# Shaping a nanobody against an Aureimonas DUF2442 protein

The target, a DUF2442 domain-containing protein from unclassified Aureimonas: MTYRIQQAHALDNHRLRIVWTDGLTGTVDFERFMRTVPIYAALHDPAVFRDVRLYEYGHSIYWMGPDGCEIDICPDVLRAEIDPDVAAWIDTMASDQNRQSAAE

The starting nanobody: QVQLVESGGGLVQAGGSLRLSCAASGFTRLVWRMEWYRQAPGKEREGVASIRLDGHGTRYADSVKGRFTISRDNAKNTVYLQMNSLKPEDTAVYYCNVEGYSRSLGLYAYWGQGTQVTVSA

Computed backbone of the complex, before any changes:
Amino acid sequence: MTYRIQQAHALDNHRLRIVWTDGLTGTVDFERFMRTVPIYAALHDPAVFRDVRLYEYGHSIYWMGPDGCEIDICPDVLRAEIDPDVAAWIDTMASDQNRQSAAE
Amino acid sequence: QVQLVESGGGLVQAGGSLRLSCAASGFTRLVWRMEWYRQAPGKEREGVASIRLDGHGTRYADSVKGRFTISRDNAKNTVYLQMNSLKPEDTAVYYCNVEGYSRSLGLYAYWGQGTQVTVSA
Repeated sequence: MTYRIQQAHALDNHRLRIVWTDGLTGTVDFERFMRTVPIYAALHDPAVFRDVRLYEYGHSIYWMGPDGCEIDICPDVLRAEIDPDVAAWIDTMASDQNRQSAAE
Repeated sequence: QVQLVESGGGLVQAGGSLRLSCAASGFTRLVWRMEWYRQAPGKEREGVASIRLDGHGTRYADSVKGRFTISRDNAKNTVYLQMNSLKPEDTAVYYCNVEGYSRSLGLYAYWGQGTQVTVSA
């Protein structure tokens, strides 16, 4: 949410190296998302995956899909893969969201 | 149990409008994106519109820009697709898709059953 991305580039085996503006650097394994989320199926093409781009203010990364649509991801999801404090925060937000959904 | 129920499909004359709804319940992951996809007979399923619940905004396929609008009603956990200026090529089954994440369970996309939209010439 408050973390901005400074750099992102593709590695082999559908991994990304990401540098956040607060200095955290890590490798995110995107392969596991590609199996379960159809919008990411285009990323199996290495030419598409390699062309990862950064939004102007670093709020997330994206790729251009074959139909001209941007393929993107929540930056908090990316960070949560390597930062357990963000992962814990996401669990809290999910609990709050579930209370709203259950009230229906 | 996660449940997504689409509604609002039907038969409409070219130039007409329809409003689709997707009601969502039973999530254990944090939902951060809700989307509409469509699939015409004999064609691959394609993305139509998406809305980010983390405040990043909306996106549309080029073929529907200016005609379709995706929106969310936070009070009802419902996403909508307003479809205006409909064309016969918009005929398809429309599917709601919702993405959720938790570190322990991963990223996963949930699908609804689909609602038929038929646009007559």

The site is largely helical. The nanobody's CDR3 loop covers a hydrophobic surface including target Phe33, Val37, Val77 and Ile90, while CDR1 reaches target Gln97 and Asn98. Binder Arg33 and Arg52 form salt bridges with target Asp72.

Numbering is sequential along each chain, not by an antibody scheme. All structures and outcomes here come from computational predictions assessed at the interface, not from measurements.

## Trial 1

Problem: What happens when binder Leu107 goes to Phe and Tyr108 to Gly, both in CDR3?

Solution: Computed binding goes down sharply. Phe107 extends to target Ile73 and Val77 but loses the backbone hydrogen bond to target Thr36, and Gly108 gives up tyrosine's packing against that threonine. Binder Tyr101 and Ala109 also lose packing. Glycine may loosen the loop, though neither substitution is tested alone.

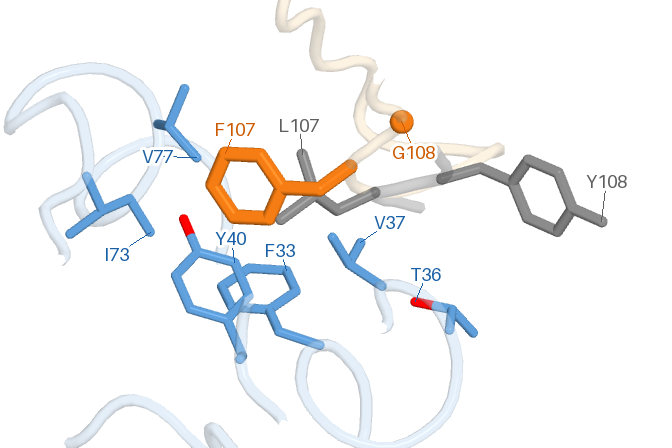
Leu107 to Phe and Tyr108 to Gly, old side chains gray and new orange, with target residues including Phe33, Thr36 and Val77 in blue. Throughout, dashed lines are the polar contacts of just the one model drawn; the text follows the consensus of the predictions, so the two can differ.

## Trial 2

Problem: How does the binder fare with Tyr101 to Gln and Leu107 to Ile in CDR3?

Solution: Computed binding goes far down. The variant cannot be placed reliably, so its contacts are unknown. Glutamine can hydrogen-bond, but probably cannot replace the ring that Tyr101 lays against target Phe33, Val77 and Ile90.

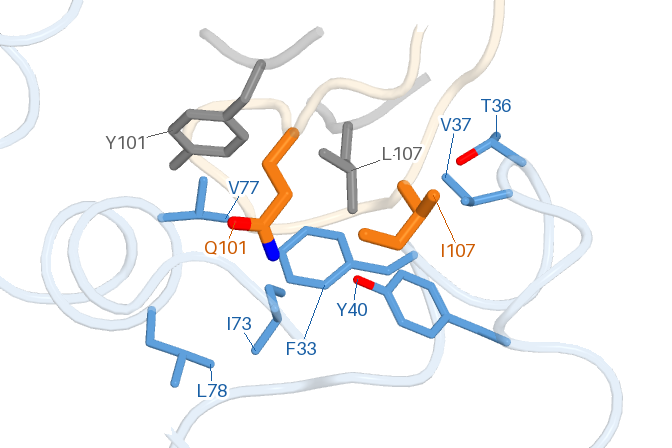
Tyr101 to Gln and Leu107 to Ile, overlaid on the earlier pose near target Phe33, Val37 and Val77.

## Trial 3

Problem: What if binder Leu107 to Ile comes with Ser102 to Asn, also in CDR3?

Solution: Computed binding drops steeply, and no dependable pose emerges. Ser102 only grazes target Asp91, whereas Leu107 rests against target Phe33, Val37 and Tyr40. Isoleucine branches closer to the backbone and may fit poorly there, though asparagine could also contribute.

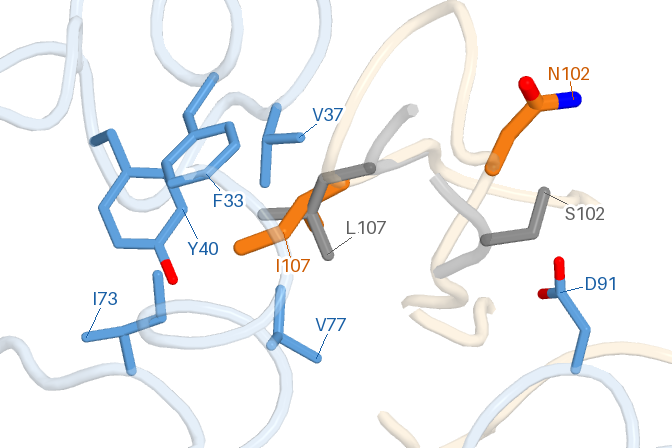
Leu107 to Ile and Ser102 to Asn, with target Phe33, Tyr40 and Asp91.

## Trial 4

Problem: What follows from binder Tyr101 to Trp and Leu107 to Pro in CDR3?

Solution: Computed binding goes up, and both substitutions are carried forward. Trp101 keeps tyrosine's partners, including the hydrogen bond to target Glu81, and adds target Ala87. Pro107 lies against target Arg32 and Phe33, giving up leucine's contacts with Thr36, Val37 and Tyr40. Nearby, binder Arg103 gains a salt bridge to target Asp91.

The larger ring plausibly covers the hydrophobic surface better while proline stiffens the loop, but their contributions cannot be separated.

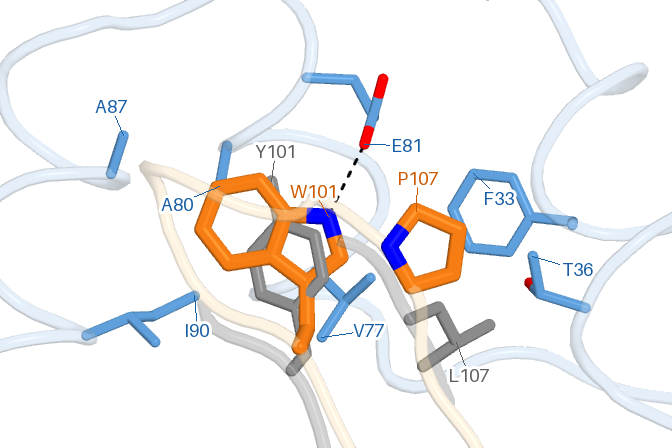
Tyr101 to Trp and Leu107 to Pro, with target Phe33, Glu81, Ala87 and Ile90.

## Trial 5

Problem: What do binder Phe27 to Val in CDR1 and Pro107 to Lys in CDR3 do?

Solution: Against the best design so far, computed binding goes down heavily. The pose is uncertain. Lysine replaces the rigid ring beside target Arg32 and Phe33 with a flexible, positive chain that the arginine may repel. Phe27 bonds to target Asn98 through its backbone, so valine's effect is harder to infer.

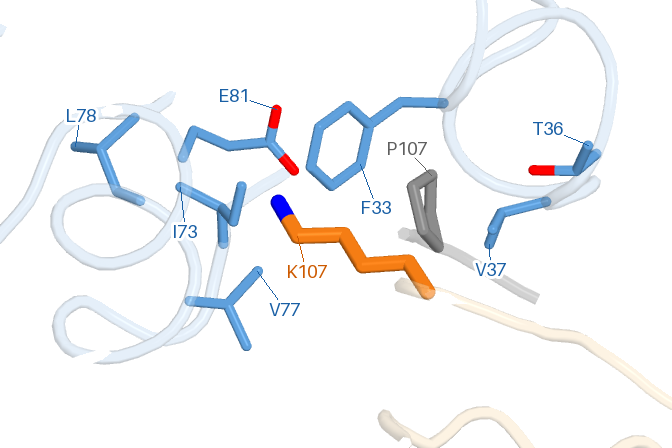
Pro107 to Lys, overlaid on the earlier pose near target Phe33, Thr36 and Glu81.

## Trial 6

Problem: How about binder Thr28 to Ala in CDR1, with Pro107 to Phe?

Solution: A large fall in computed binding follows, without a trustworthy pose. Alanine could in principle keep Thr28's backbone hydrogen bond to target Asn98. That casts suspicion on losing proline's constraint beside target Phe33, but does not prove it responsible.

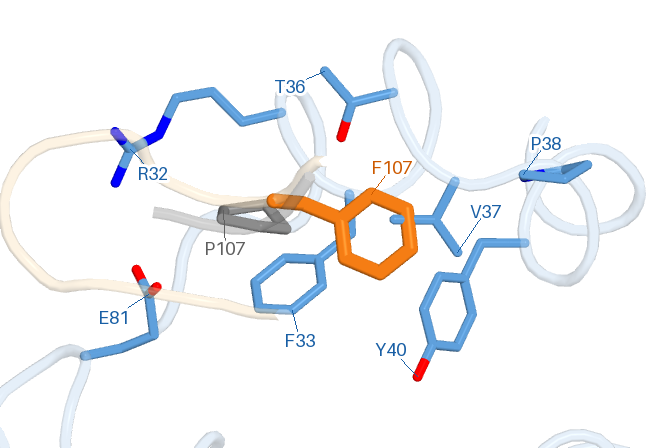
Pro107 to Phe, overlaid on the earlier pose near target Arg32, Phe33 and Tyr40.

## Trial 7

Problem: What comes of binder Thr28 to Gly and Leu30 to Lys, both in CDR1?

Solution: Computed binding goes down markedly, and the placement is unresolved. Leu30 sits against target Ile90 and Met93, nonpolar neighbours that probably suit a charged lysine poorly. Glycine may also loosen the backbone that bonds to target Asn98.

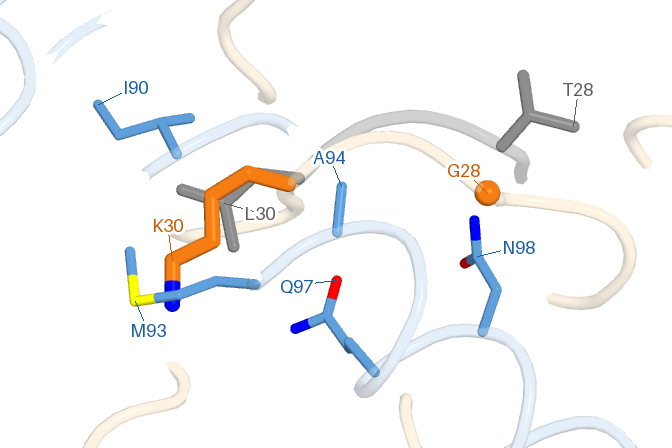
Leu30 to Lys and Thr28 to Gly, overlaid on the earlier pose near target Ile90, Met93 and Asn98.

## Trial 8

Problem: Where do binder Phe27 to Ser and Pro107 to Ile lead?

Solution: Computed binding ends up much lower, and the nanobody adopts a different pose. Ser27 loses the backbone bond to target Asn98, while Ile107 meets target Cys74 and Ala102 instead of Arg32 and Phe33. The replaced residues may help shape their loops for the earlier arrangement.

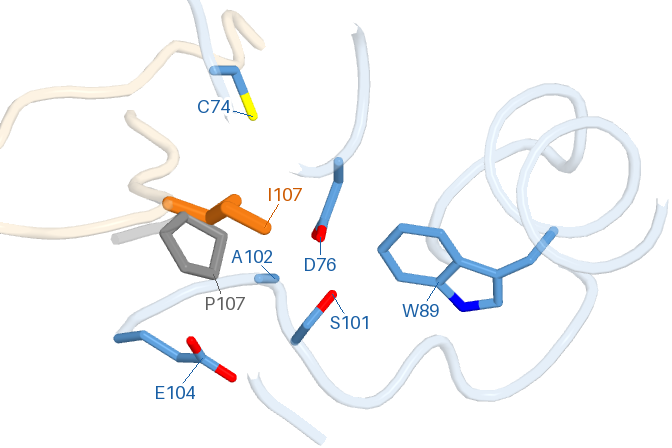
Pro107 to Ile, with the old binder overlaid on the new pose near target Cys74, Trp89 and Ala102.

## Trial 9

Problem: What is the effect of binder Asp54 to Met in CDR2 and Gly106 to Asn in CDR3?

Solution: Computed binding goes down a long way, with no reliable placement. Asp54 only brushes target Cys74, as Gly106 does target Arg32 and Glu81, so contacts do not explain the loss. Glycine may permit a turn needed just before binder Pro107.

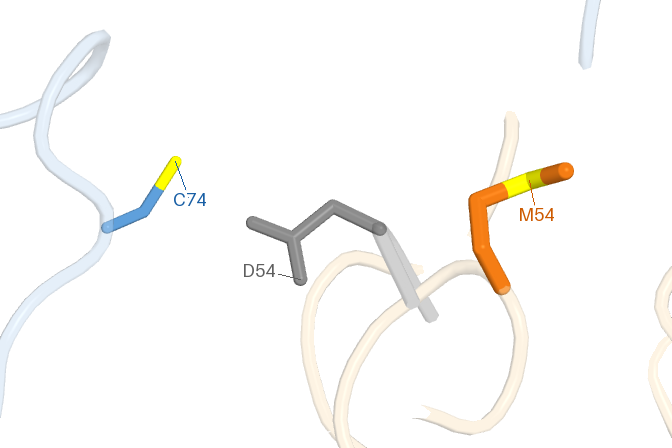
Asp54 to Met, overlaid on the earlier pose beside target Cys74.

## Trial 10

Problem: What happens with binder Trp101 to Tyr and Pro107 to Phe?

Solution: Computed binding falls far below that of the best design so far, and the pose is in doubt. Tyrosine restores the smaller ring, which in the starting design does not reach target Ala87. Phenylalanine removes proline's backbone restraint. Either change could matter.

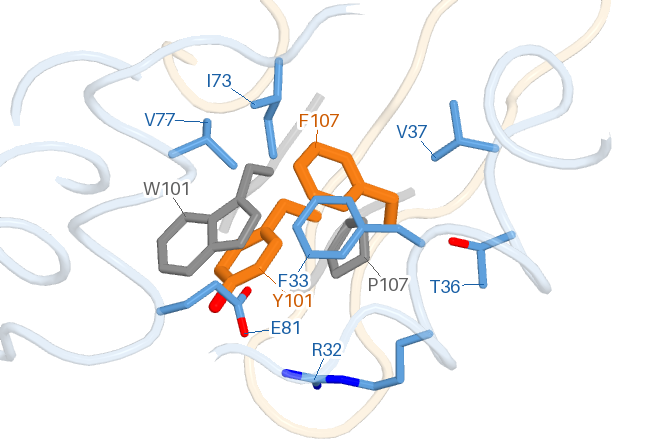
Trp101 to Tyr and Pro107 to Phe, overlaid on the earlier pose near target Phe33, Val77 and Glu81.

## Trial 11

Problem: How does the binder respond to Thr28 to Gln in CDR1 and Ser102 to Leu in CDR3?

Solution: Computed binding goes down steeply, leaving no credible pose. Thr28 bonds to target Asn98 through its backbone and Ser102 only skims target Asp91, so the old contacts explain little. Leucine may be too bulky or nonpolar beside that aspartate.

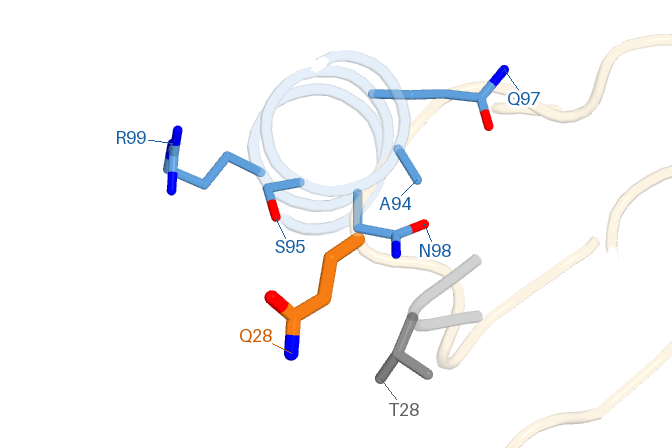
Thr28 to Gln, overlaid on the earlier pose near target Ala94, Gln97 and Asn98.

## Trial 12

Problem: What about binder Phe27 to Tyr in CDR1 and Arg103 to Tyr in CDR3?

Solution: The pair sends computed binding far down, and the pose shifts. Tyr103 still meets target Ala87 but, being neutral, cannot keep arginine's salt bridge to target Asp91. Tyr27 loses the backbone bond to target Asn98. A new salt bridge between binder Arg59 and target Glu70 evidently does not compensate.

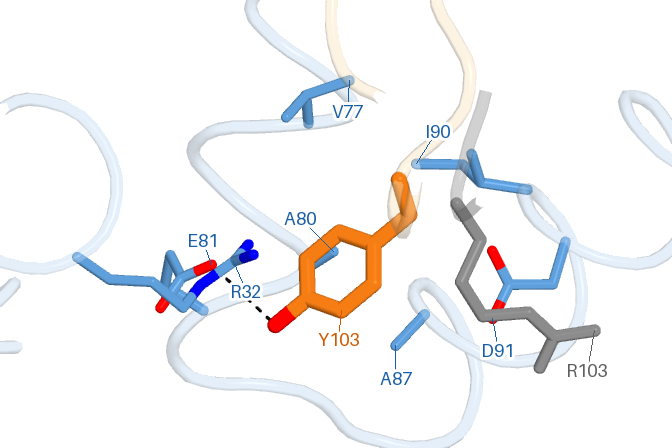
Arg103 to Tyr, with the old binder overlaid on the new pose near target Ala87, Ile90 and Asp91.

## Trial 13

Problem: What results from binder Val31 to Phe in CDR1 and Asn97 to Leu in CDR3?

Solution: Computed binding goes up, and both substitutions join the best design so far. Phe31 keeps the backbone hydrogen bond to target Gln97 and adds packing against it. Binder Leu97 contacts target Pro38 as asparagine does, and binder Glu99 gains packing with target Tyr40.

A broad ring may cover the glutamine better, and nonpolar leucine may better match the proline, but neither can be credited alone.

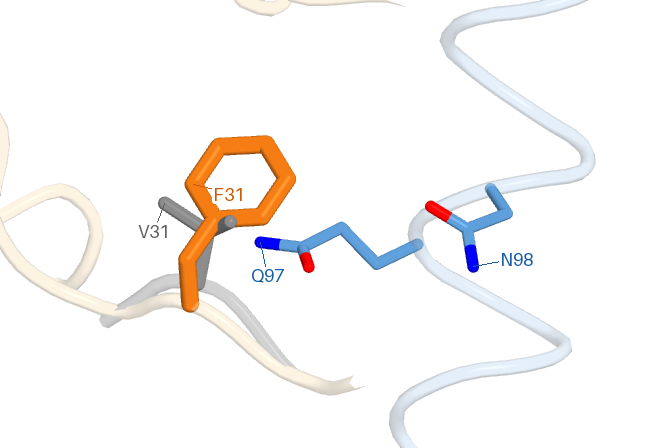
Val31 to Phe, beside target Gln97 and Asn98.

## Trial 14

Problem: How do binder Arg29 to Lys and Phe31 to Asn, both in CDR1, play out?

Solution: Computed binding drops sharply. Asn31 holds neither the packing nor the backbone bond to target Gln97, and binder Leu30 loses target Ala94. Position 29 stays positive and peripheral, so losing the ring seems the likelier cause.

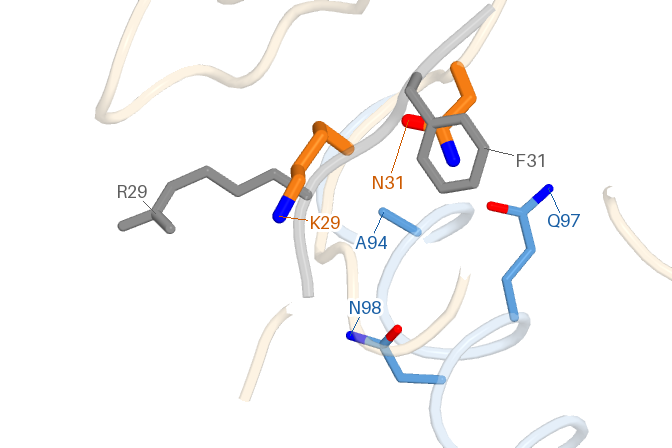
Arg29 to Lys and Phe31 to Asn, with target Ala94, Gln97 and Asn98.

## Trial 15

Problem: What if binder Thr28 goes to Leu in CDR1 and Tyr108 to Leu in CDR3?

Solution: Computed binding goes down. Both positions have only glancing contacts before and after, but binder Phe27 loses its bond to target Asn98, and binder Phe31 loses its hold on target Gln97. The substitutions seem to act indirectly, perhaps by reshaping CDR1.

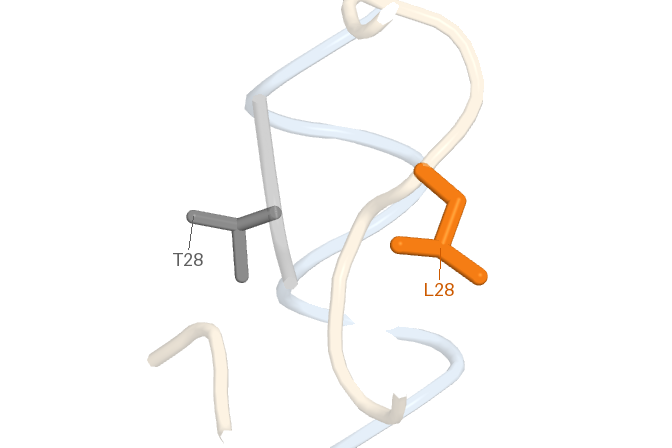
Thr28 to Leu, with the old binder overlaid on the new pose and no target residue near enough to draw.

## Trial 16

Problem: What do binder Arg29 to Lys in CDR1 and Leu97 to Ile in CDR3 bring?

Solution: They take computed binding down. Lys29 remains peripheral, while Ile97 loses contact with target Pro38, suggesting that shape matters as well as hydrophobicity. Binder Glu99 loses packing with target Tyr40, and binder Phe31 its bond to target Gln97. A new backbone bond from binder Pro107 to target Thr36 apparently cannot offset this.

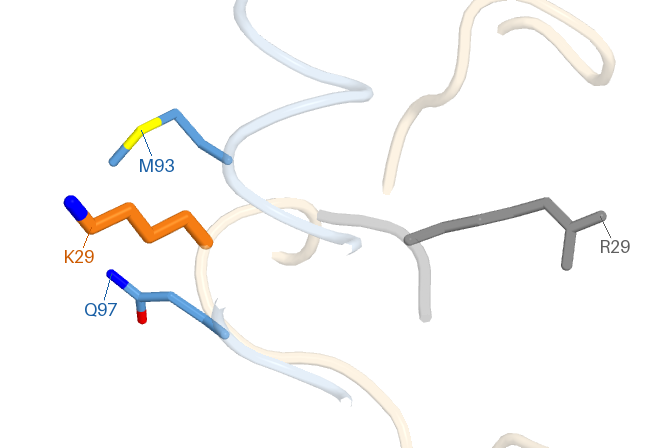
Arg29 to Lys, with the old binder overlaid on the new pose near target Met93 and Gln97.

## The final design

The overall best comes from trial 13: QVQLVESGGGLVQAGGSLRLSCAASGFTRLFWRMEWYRQAPGKEREGVASIRLDGHGTRYADSVKGRFTISRDNAKNTVYLQMNSLKPEDTAVYYCLVEGWSRSLGPYAYWGQGTQVTVSA

It carries Val31 to Phe, Asn97 to Leu, Tyr101 to Trp and Leu107 to Pro. Computed binding is far above the start, and the interface is confidently predicted.

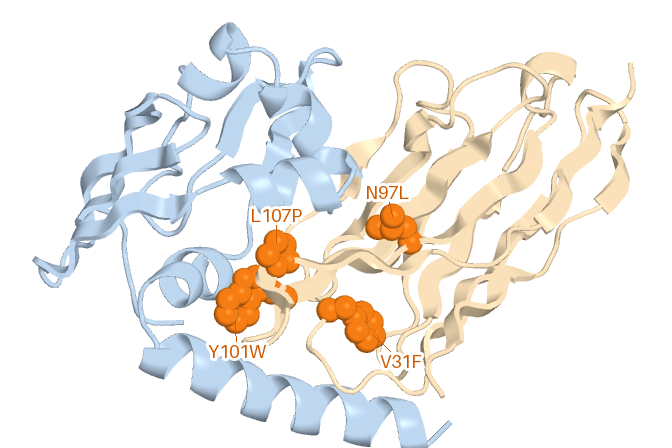
The final complex, with the target pale blue, the binder pale orange and side chains that differ from the start as orange spheres.

## What does this target want from a binder?

In CDR3, the predictions favor a large aromatic at binder position 101 that covers target Phe33, Val77 and Ile90 while hydrogen-bonding to Glu81, together with proline at binder 107. They also favor leucine at binder 97, against target Pro38.

In CDR1, they favor a hydrophobic residue at 30 against target Ile90 and Met93, a ring at 31 against target Gln97, and backbone hydrogen bonds to target Gln97 and Asn98. Positive side chains meet the target's aspartates: binder Arg103 pairs with Asp91, and binder Arg33 and Arg52, never varied here, with Asp72.

The predictions disfavor designs with polar or charged replacements at binder 30 or 31, glutamine at 101, isoleucine at 97, or the loss of Arg103 or Pro107. Even lightly contacting loop positions deserve caution. Because the substitutions come in pairs, each single-position preference remains an inference.